The target was the immunity protein Imm1 from Mycobacteriaceae.

Target sequence: MLLRWDDQEVHVNDAEELDSRLESLAKSGSAPVLVSVAGSAGTLSLGVGHQSGGLLLFADNDRSQPPLHSVGDGDAGGGEVEFARGDATVGFFPRCLVDHGVMLQAAREFFDTGTLPMCVVWEAEPSPATGNAAELVT

Starting minibinder, 70 residues: MSRKSQRIEDEMSALVRENFGLELDSAAEMKAEVDRRPDRLTEAKRRRFAALFIWFVLYEFVDEELEAAQ

In silico complex, binder last:
């Protein structure tokens, strides 16, 4: 399984190595980062290293459905939480964040199955409001 | 076969061109410029750009993986 973030690529051979890599990123002291993981059903993206929790995102290989973000049980408060993606940042409201342990559990489930983790509550990302969303989806 | 992420990036580029008068090379540069001058966009256009950017990021990975499998 291949992990990608920024200009890095790392191959992991088992779930223990996956957990080790994600924990290392979370504790690196660098800015929170978005890590992508490709699977048979789609791509899981993980927001790692923020003090308020982890983020999960999913986009299916058919590109026929809106992307999904996680829903946590944390308080809605303050501004968006940002994760690095290359030279830019991606922002999400705190309600999207889950406990760090839940993020690791979801990543392990995805490693084992290649499909959308069932341990997470998911919600569709807002589509572009005035664009042709049908064309963008198809 | 055209990439879904490229179609999304083209929409972002058009929005930046029309409202900033700029031709920027990457989604990251476009995002930075929108963040620097949010006053150049209406609230609706800012929401649209934010949605486009998140969709771009997510589908860029998918498109790259699908092309590598060919």
């Amino acid at each position: 399984m291949l992990l990608r973030w920024d200009d890095q690529e790392v191959h992991v051979n088992d779930a223990e190595e996956l957990d080790s890599r994600l924990e290392s990123l979370a504790k690196s002291g660098s800015a929170p980062v978005l890590v992508s993981v490709a699977g048979s059903a789609g791509t899981l993206s993980l927001g790692v290293g923020h003090q308020s929790g982890g983020l999960l995102l999913f986009a299916d290989n058919d590109r026929s459905q809106p992307p999904l973000h996680s829903v946590g049980d944390g308080d809605a408060g303050g501004g968006e939480v940002e994760f690095a993606r290359g030279d830019a940042t991606v922002g999400f409201f705190p309600r999207c964040l889950v406990d760090h342990g839940v993020m690791l559990q979801a990543a392990r489930e995805f490693f084992d199955t290649g499909t959308l983790p069932m341990c997470v509550v998911w919600e569709a990302e807002p589509s572009p409001a005035t664009g042709n969303a049908a064309e963008l989806v198809t | 076969m055209s990439r879904k992420s490229q179609r999304i990036e083209d929409e972002m580029s058009a929005l930046v061109r029309e409202n900033f008068g700029l031709e920027l090379d990457s989604a990251a540069e476009m995002k930075a410029e929108v963040d620097r001058r949010p006053d150049r966009l209406t609230e609706a256009k800012r929401r649209r750009f934010a949605a486009l950017f998140i969709w771009f990021v997510l589908y860029e990975f998918v498109d790259e993986e699908l092309e590598a499998a060919q």

All structures and all changes in binding described here were computed, not measured.

The first design, W55K+V62S, appeared to leave predicted affinity for the target far lower. In the starting binder, W55 on helix 3 lay against the target's P66, P67, S127, P128 and V137 and hydrogen-bonded to the backbone of P126. Farther along that helix, V62 met the target's A59 and R63. The mutant could not be placed reliably on the target. Losing nonpolar surface was a plausible cause, but the effects of the two mutations could not be separated. The starting binder remained the current lead.

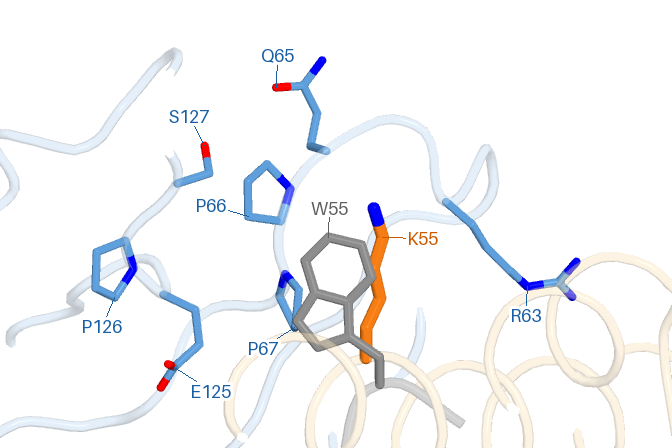
W55K, with the old side chain in gray, the new one in orange, and target residues including P66, P67, P126 and S127 in blue. The close-ups each come from a single predicted structure, whose polar contacts are dashed; the description keeps to bonds found in a majority of the models.

In the S5T variant, the modelled bond with the target was stronger than in the current lead. S5, on helix 1, had made no lasting contact, and threonine only grazed the target's R63. Elsewhere, binder S2 gained a hydrogen bond to that arginine and binder A28 met target A88, while binder K4 lost its contacts with target R63 and V137, and binder R48 left target P128. The added methyl group may have shifted how helix 1 sat, although the contacts gave no clear explanation. This design became the current lead.

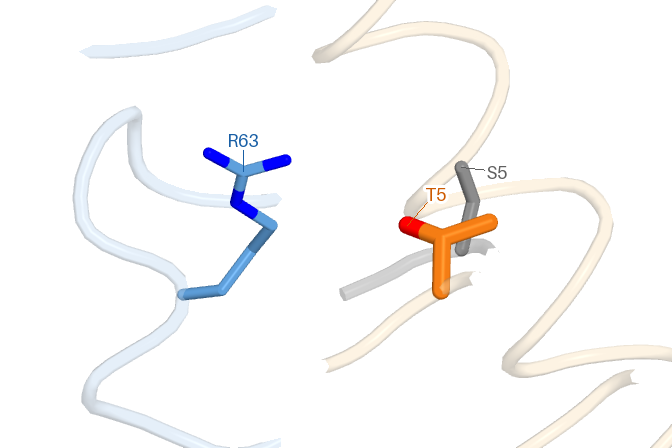
S5T beside the target's R63.

The E11Q+Y59N variant was expected to bind the target more tightly than the current lead. On helix 1, E11 had just reached the target's N132, whereas the uncharged glutamine had no regular partner. On helix 3, Y59 had rested against the target's R63 and P67, and the smaller asparagine hydrogen-bonded to R63 instead, including through the backbone. Either removing a negative charge or adding these polar contacts might have helped, so neither mutation could take the credit alone. Both were carried forward with S5T.

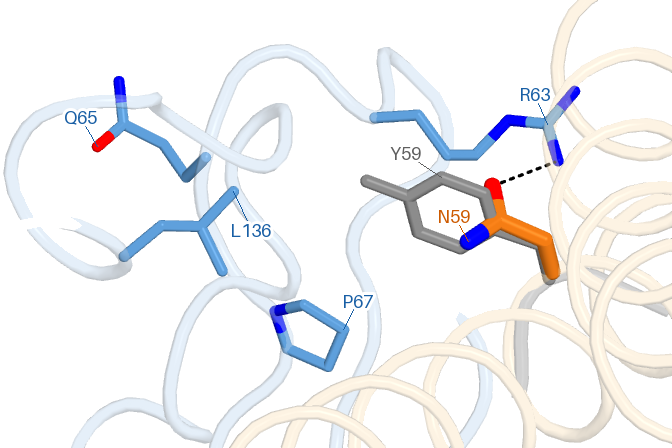
Y59N with the target's R63, Q65, P67 and L136.

With K31Y+F61L present, the binder's hold on the target was predicted to loosen. K31, on helix 2, had hydrogen-bonded to the backbone of target T89, while tyrosine merely brushed T89 and E82. F61, on helix 3, had covered the target's strand residues L34, S36, S45 and R85, but leucine made only glancing contact with that surface. Each mutation thus gave up a defined interaction without supplying another, and either could have caused the loss. Neither was kept.

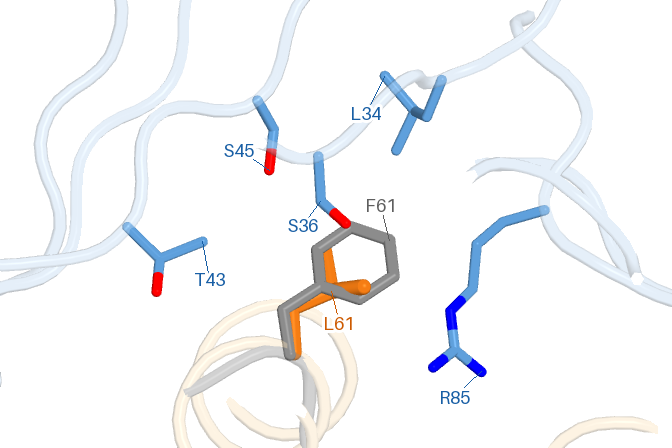
F61L with the target's L34, S36, T43, S45 and R85.

With E65A, the binder ranked above the current lead in predicted binding. E65, late in helix 3, had lain against the target's R4 and A38, forming a salt bridge with R4 and a hydrogen bond to S36. Alanine retained only the contact with A38. However, binder E64 gained a backbone hydrogen bond to target R4, and binder W55 reached target L136, although binder F53 lost target V90. Perhaps the glutamate's polar contacts had not repaid the cost of shedding water, or the smaller residue let the helix settle better. E65A joined the current lead.

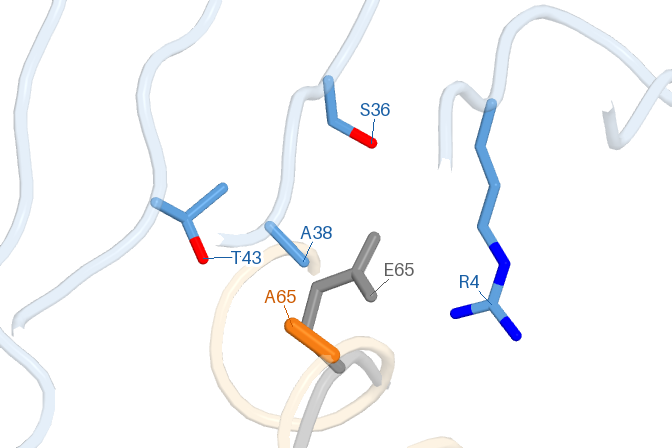
E65A with the target's R4, S36, A38 and T43.

After F61E, the binder showed roughly the same computed affinity as the current lead. The phenyl ring had spanned the target's L34, S36, S45 and R85. Glutamate still touched S36, and it made a hydrogen bond to S45 and a salt bridge with R85. Meanwhile, binder E64 switched its salt bridge from target R85 to R4. Because this patch offered hydroxyl groups and a positive charge, polar bonds could apparently stand in for aromatic packing, whereas leucine had provided neither. The current lead kept F61.

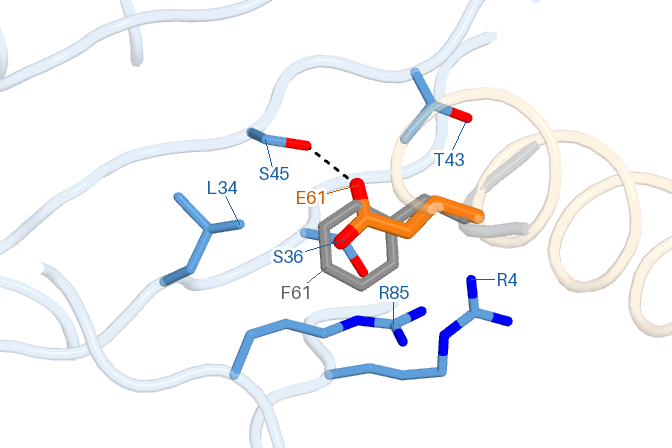
F61E among target residues including R4, S36, S45 and R85.

F53T seemed to leave the modelled affinity lower than that of the current lead. F53, on helix 3, had leaned on the target's strand residue A88. Threonine lost that contact and only skimmed nearby V90. An alanine offers a small nonpolar surface with no side-chain hydrogen bonding, and the short, partly polar threonine probably could not cover it as the ring had. The mutation was dropped.

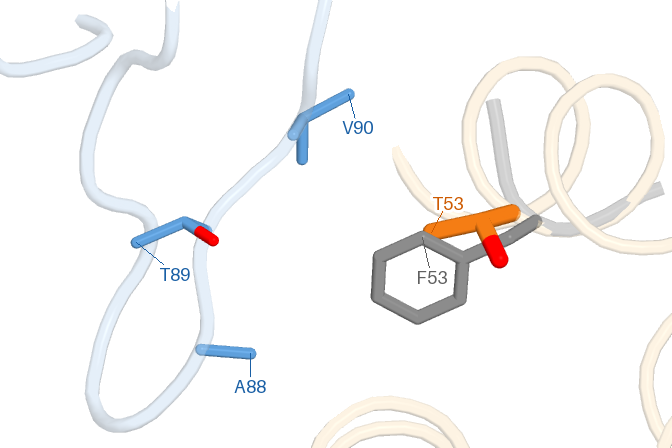
F53T with the target's A88, T89 and V90.

In the N59Y variant, predicted binding was about as strong as in the current lead. Restoring tyrosine exchanged the asparagine's hydrogen bonding to target R63 for packing against R63, P67 and V137. Binder S2 also regained its hydrogen bond to target R63, while binder K4 lost contact with it. The two ways of meeting this loop seemed about equally useful. That suggested E11Q may have mattered in the earlier double mutation, but it was never tested alone, and E65A had since changed the background. N59 stayed.

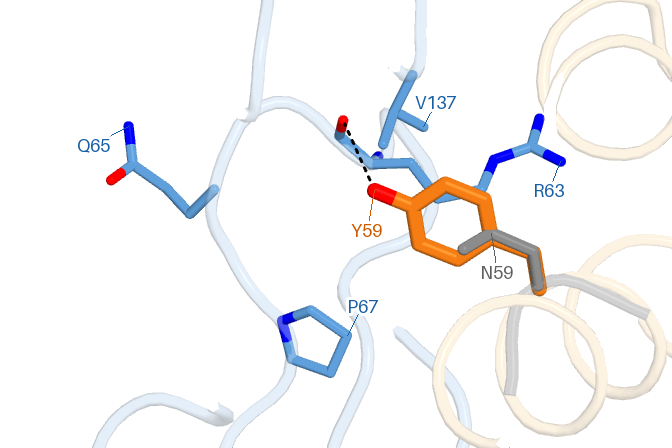
N59Y with the target's R63, Q65, P67 and V137.

Compared with the current lead, the V62D variant was expected to bind far more weakly. V62 had nestled against the target's A59 and R63, and with aspartate there was no dependable model of the complex. A nearby arginine might seem to invite an acid, but arginine also has a hydrocarbon stem that suits nonpolar neighbors. The likely problem was a charge forced into a snug site beside the methyl group of target A59. Valine was retained.

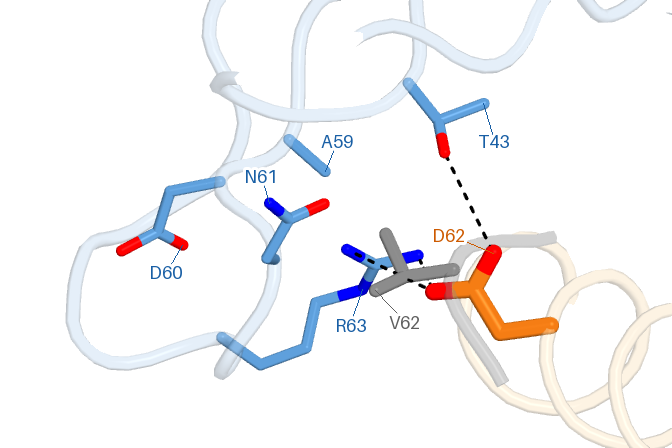
V62D with the target's T43, A59, D60, N61 and R63.

With E60R in place, the binder's grip was predicted to stay about the same. E60, on helix 3, had formed a salt bridge with the target's R85, whereas arginine found no steady partner. Binder K31, F53 and W55 also lost their respective contacts with target T89, A88 and L136. That even a charge reversal made so little difference suggested the salt bridge contributed little, as is common for ion pairs open to water. The current lead was unchanged.

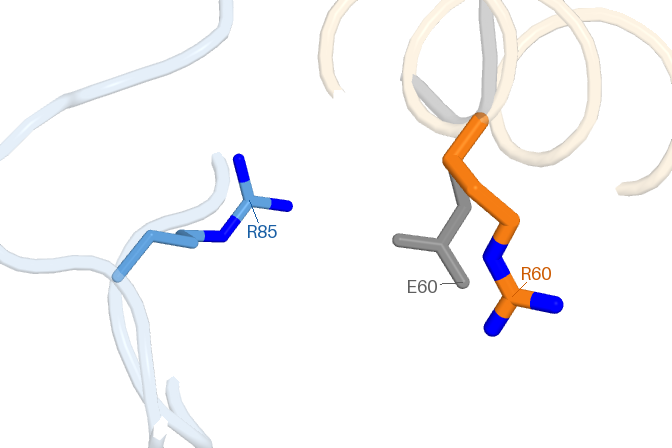
E60R beside the target's R85.

With L52P, the binder ranked below the current lead in computed affinity. Both leucine and proline at this helix 3 position touched the target's P128. The surrounding contacts shifted in both directions: binder F53 gained target V90, for example, while binder R48 lost target P128 and binder E64 lost its salt bridge to target R85. Proline lacks the amide hydrogen needed for helical hydrogen bonding, so it may have distorted the helix as well as removing leucine's nonpolar reach. It was not carried forward.

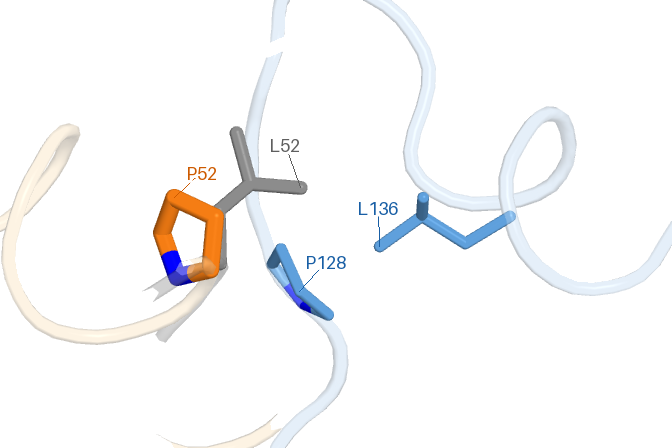
L52P with the target's P128 and L136.

After V62S, the binder showed a large loss in predicted affinity relative to the current lead. Serine still met the target's R63 but no longer reached A59, as valine had. This mutation from the first design was therefore damaging even without W55K. Since both a neutral polar residue and a charged one had fared badly here, the site most likely depended on valine's branched, nonpolar side chain filling the space beside target A59. V62 was kept.

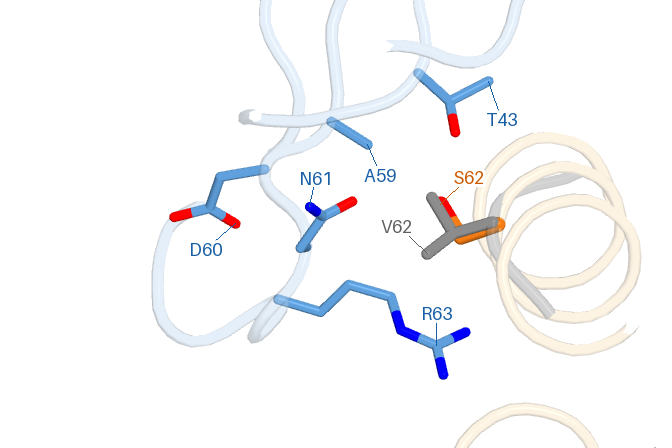
V62S with the target's T43, A59, D60, N61 and R63.

L58I appeared to leave computed affinity about where it was in the current lead. Like leucine, isoleucine at this position in the middle of helix 3 sat against the target's L57 and P67. Binder F53 gained target V90, while binder V62 lost target A59, a hint that this contact alone did not account for valine's importance. Position 58 seemed to accept different branching when size and hydrophobicity were preserved. The current lead retained L58.

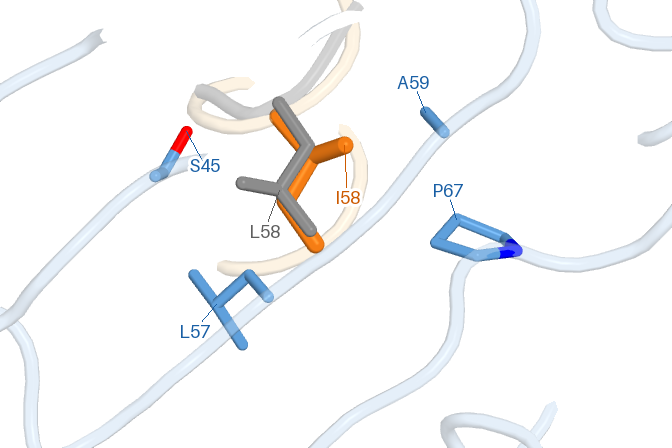
L58I with the target's S45, L57, A59 and P67.

In the F53K variant, the modelled association was far weaker than in the current lead. Where the ring had rested on target A88, lysine made only faint contact with A88, T89 and V90. Binder K31 traded its hydrogen bond to the backbone of target T89 for a salt bridge with E82, and binder S2 and T5 gained hydrogen bonds to target R63, evidently without making up the loss. Together with F53T, this suggested that the patch preferred a large nonpolar group and tolerated a positive charge especially poorly. F53 stayed.

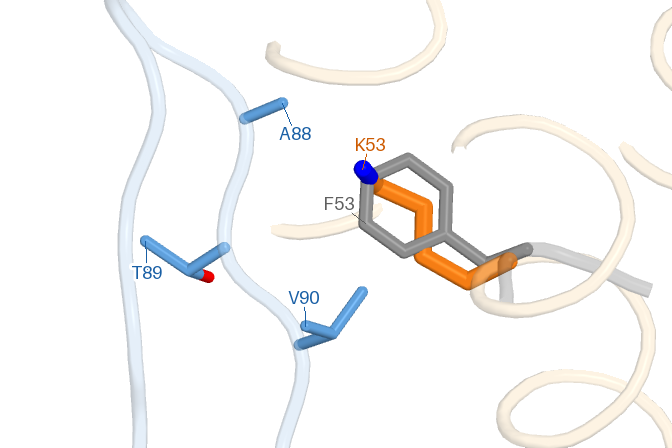
F53K with the target's A88, T89 and V90.

The L52H+E60R variant was expected to bind more weakly than the current lead. Histidine kept leucine's contact with the target's P128, while R60 again gave up the salt bridge to target R85. Because E60R alone had been about neutral, L52H was the likelier cause, though a combined effect remained possible. A polar imidazole may have matched the target's proline ring less well than leucine did. As with L52P, binder R48 also lost contact with target P128. Neither mutation was adopted.

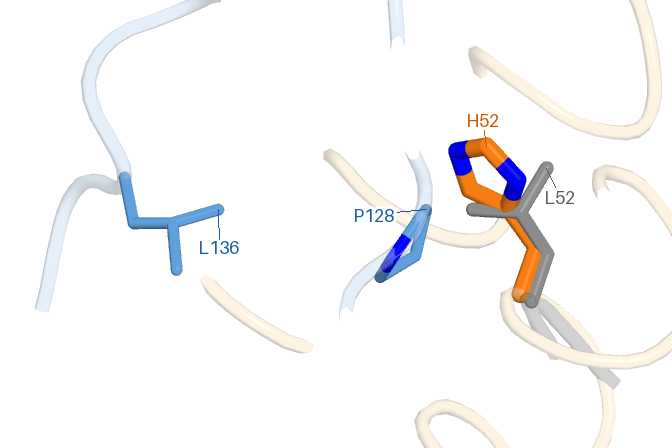
L52H with the target's P128 and L136.

Once A51W+W55Y was introduced, the binder's hold was predicted to loosen greatly. A51, on helix 3, had fitted against the target's P128, but tryptophan there made no stable contact. W55 had touched the target's P66, P67, S127, P128 and L136 and hydrogen-bonded to the backbone of P126. Tyrosine lost that bond and met only P67 and A133. Binder R48 and L52 also left target P128, and binder I54 left target E125. Extra bulk at 51, a smaller ring at 55, or both may have disturbed the fit to this loop. The current lead stood.

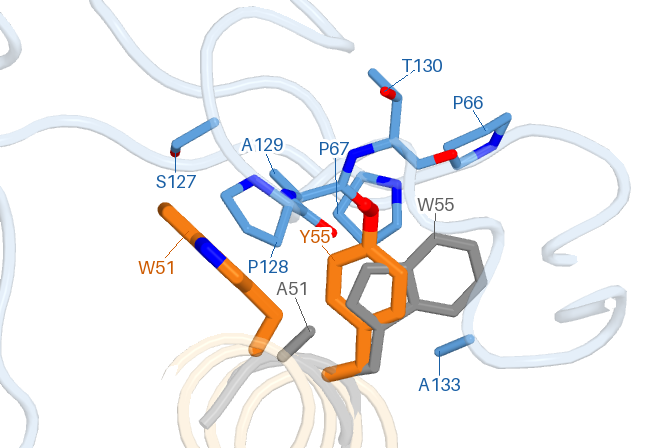
A51W+W55Y among target residues including P66, P67, S127, P128 and A133.

With L58R, the binder ranked far below the current lead in predicted binding. L58 had been tucked against the target's L57 and P67, and the arginine variant gave no trustworthy bound arrangement, so its contacts could not be assessed. Given that isoleucine had been tolerated, a long, charged side chain was probably a poor match for this hydrophobic site. The mutation was discarded.

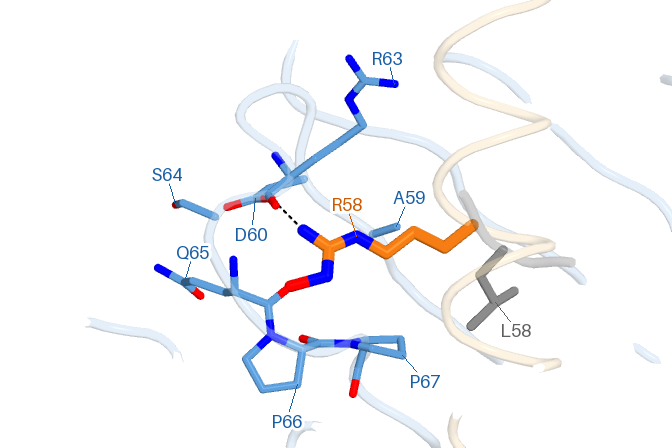
L58R among target residues including A59, R63, P66 and P67.

The best design overall was S5T+E11Q+Y59N+E65A. Its predicted binding was far better than that of the starting binder, and its interface was modelled with confidence.

Final sequence: MSRKTQRIEDQMSALVRENFGLELDSAAEMKAEVDRRPDRLTEAKRRRFAALFIWFVLNEFVDEALEAAQ

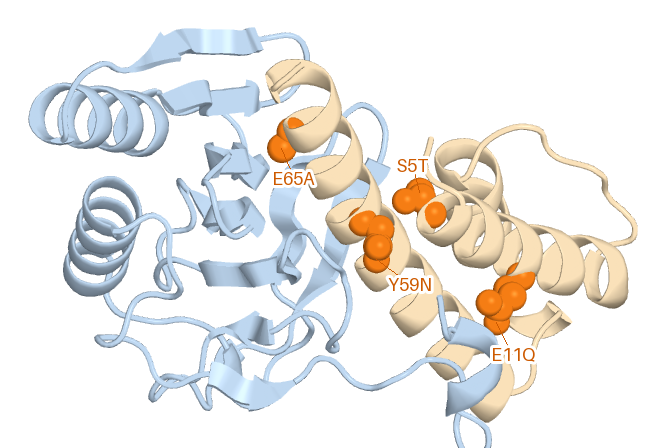
The whole final complex, with the target in pale blue, the binder in pale orange, and the side chains that differ from the start as orange spheres.

Taken together, the predictions favored a binder that met Imm1 with a largely nonpolar face of helix 3. The clearest preferences were for phenylalanine at 53 against target A88, leucine or isoleucine at 58 against target L57 and P67, and valine at 62 beside target A59 and R63. Against the target loop around P128, they favored leucine at 52, with a small alanine at 51 and tryptophan at 55, although those last two were changed only in double mutations.

Other binder positions allowed more choice. Position 61 accepted phenylalanine or glutamate, 59 accepted asparagine or tyrosine, and 60 did not need its salt bridge. Alanine was favored over glutamate at 65, and threonine over serine at 5, while glutamine at 11 was supported only alongside Y59N. The predictions argued against proline or histidine at 52, against K31Y+F61L, against the paired changes that removed W55, and above all against putting a charge at 53, 58 or 62 or a small polar residue at 62.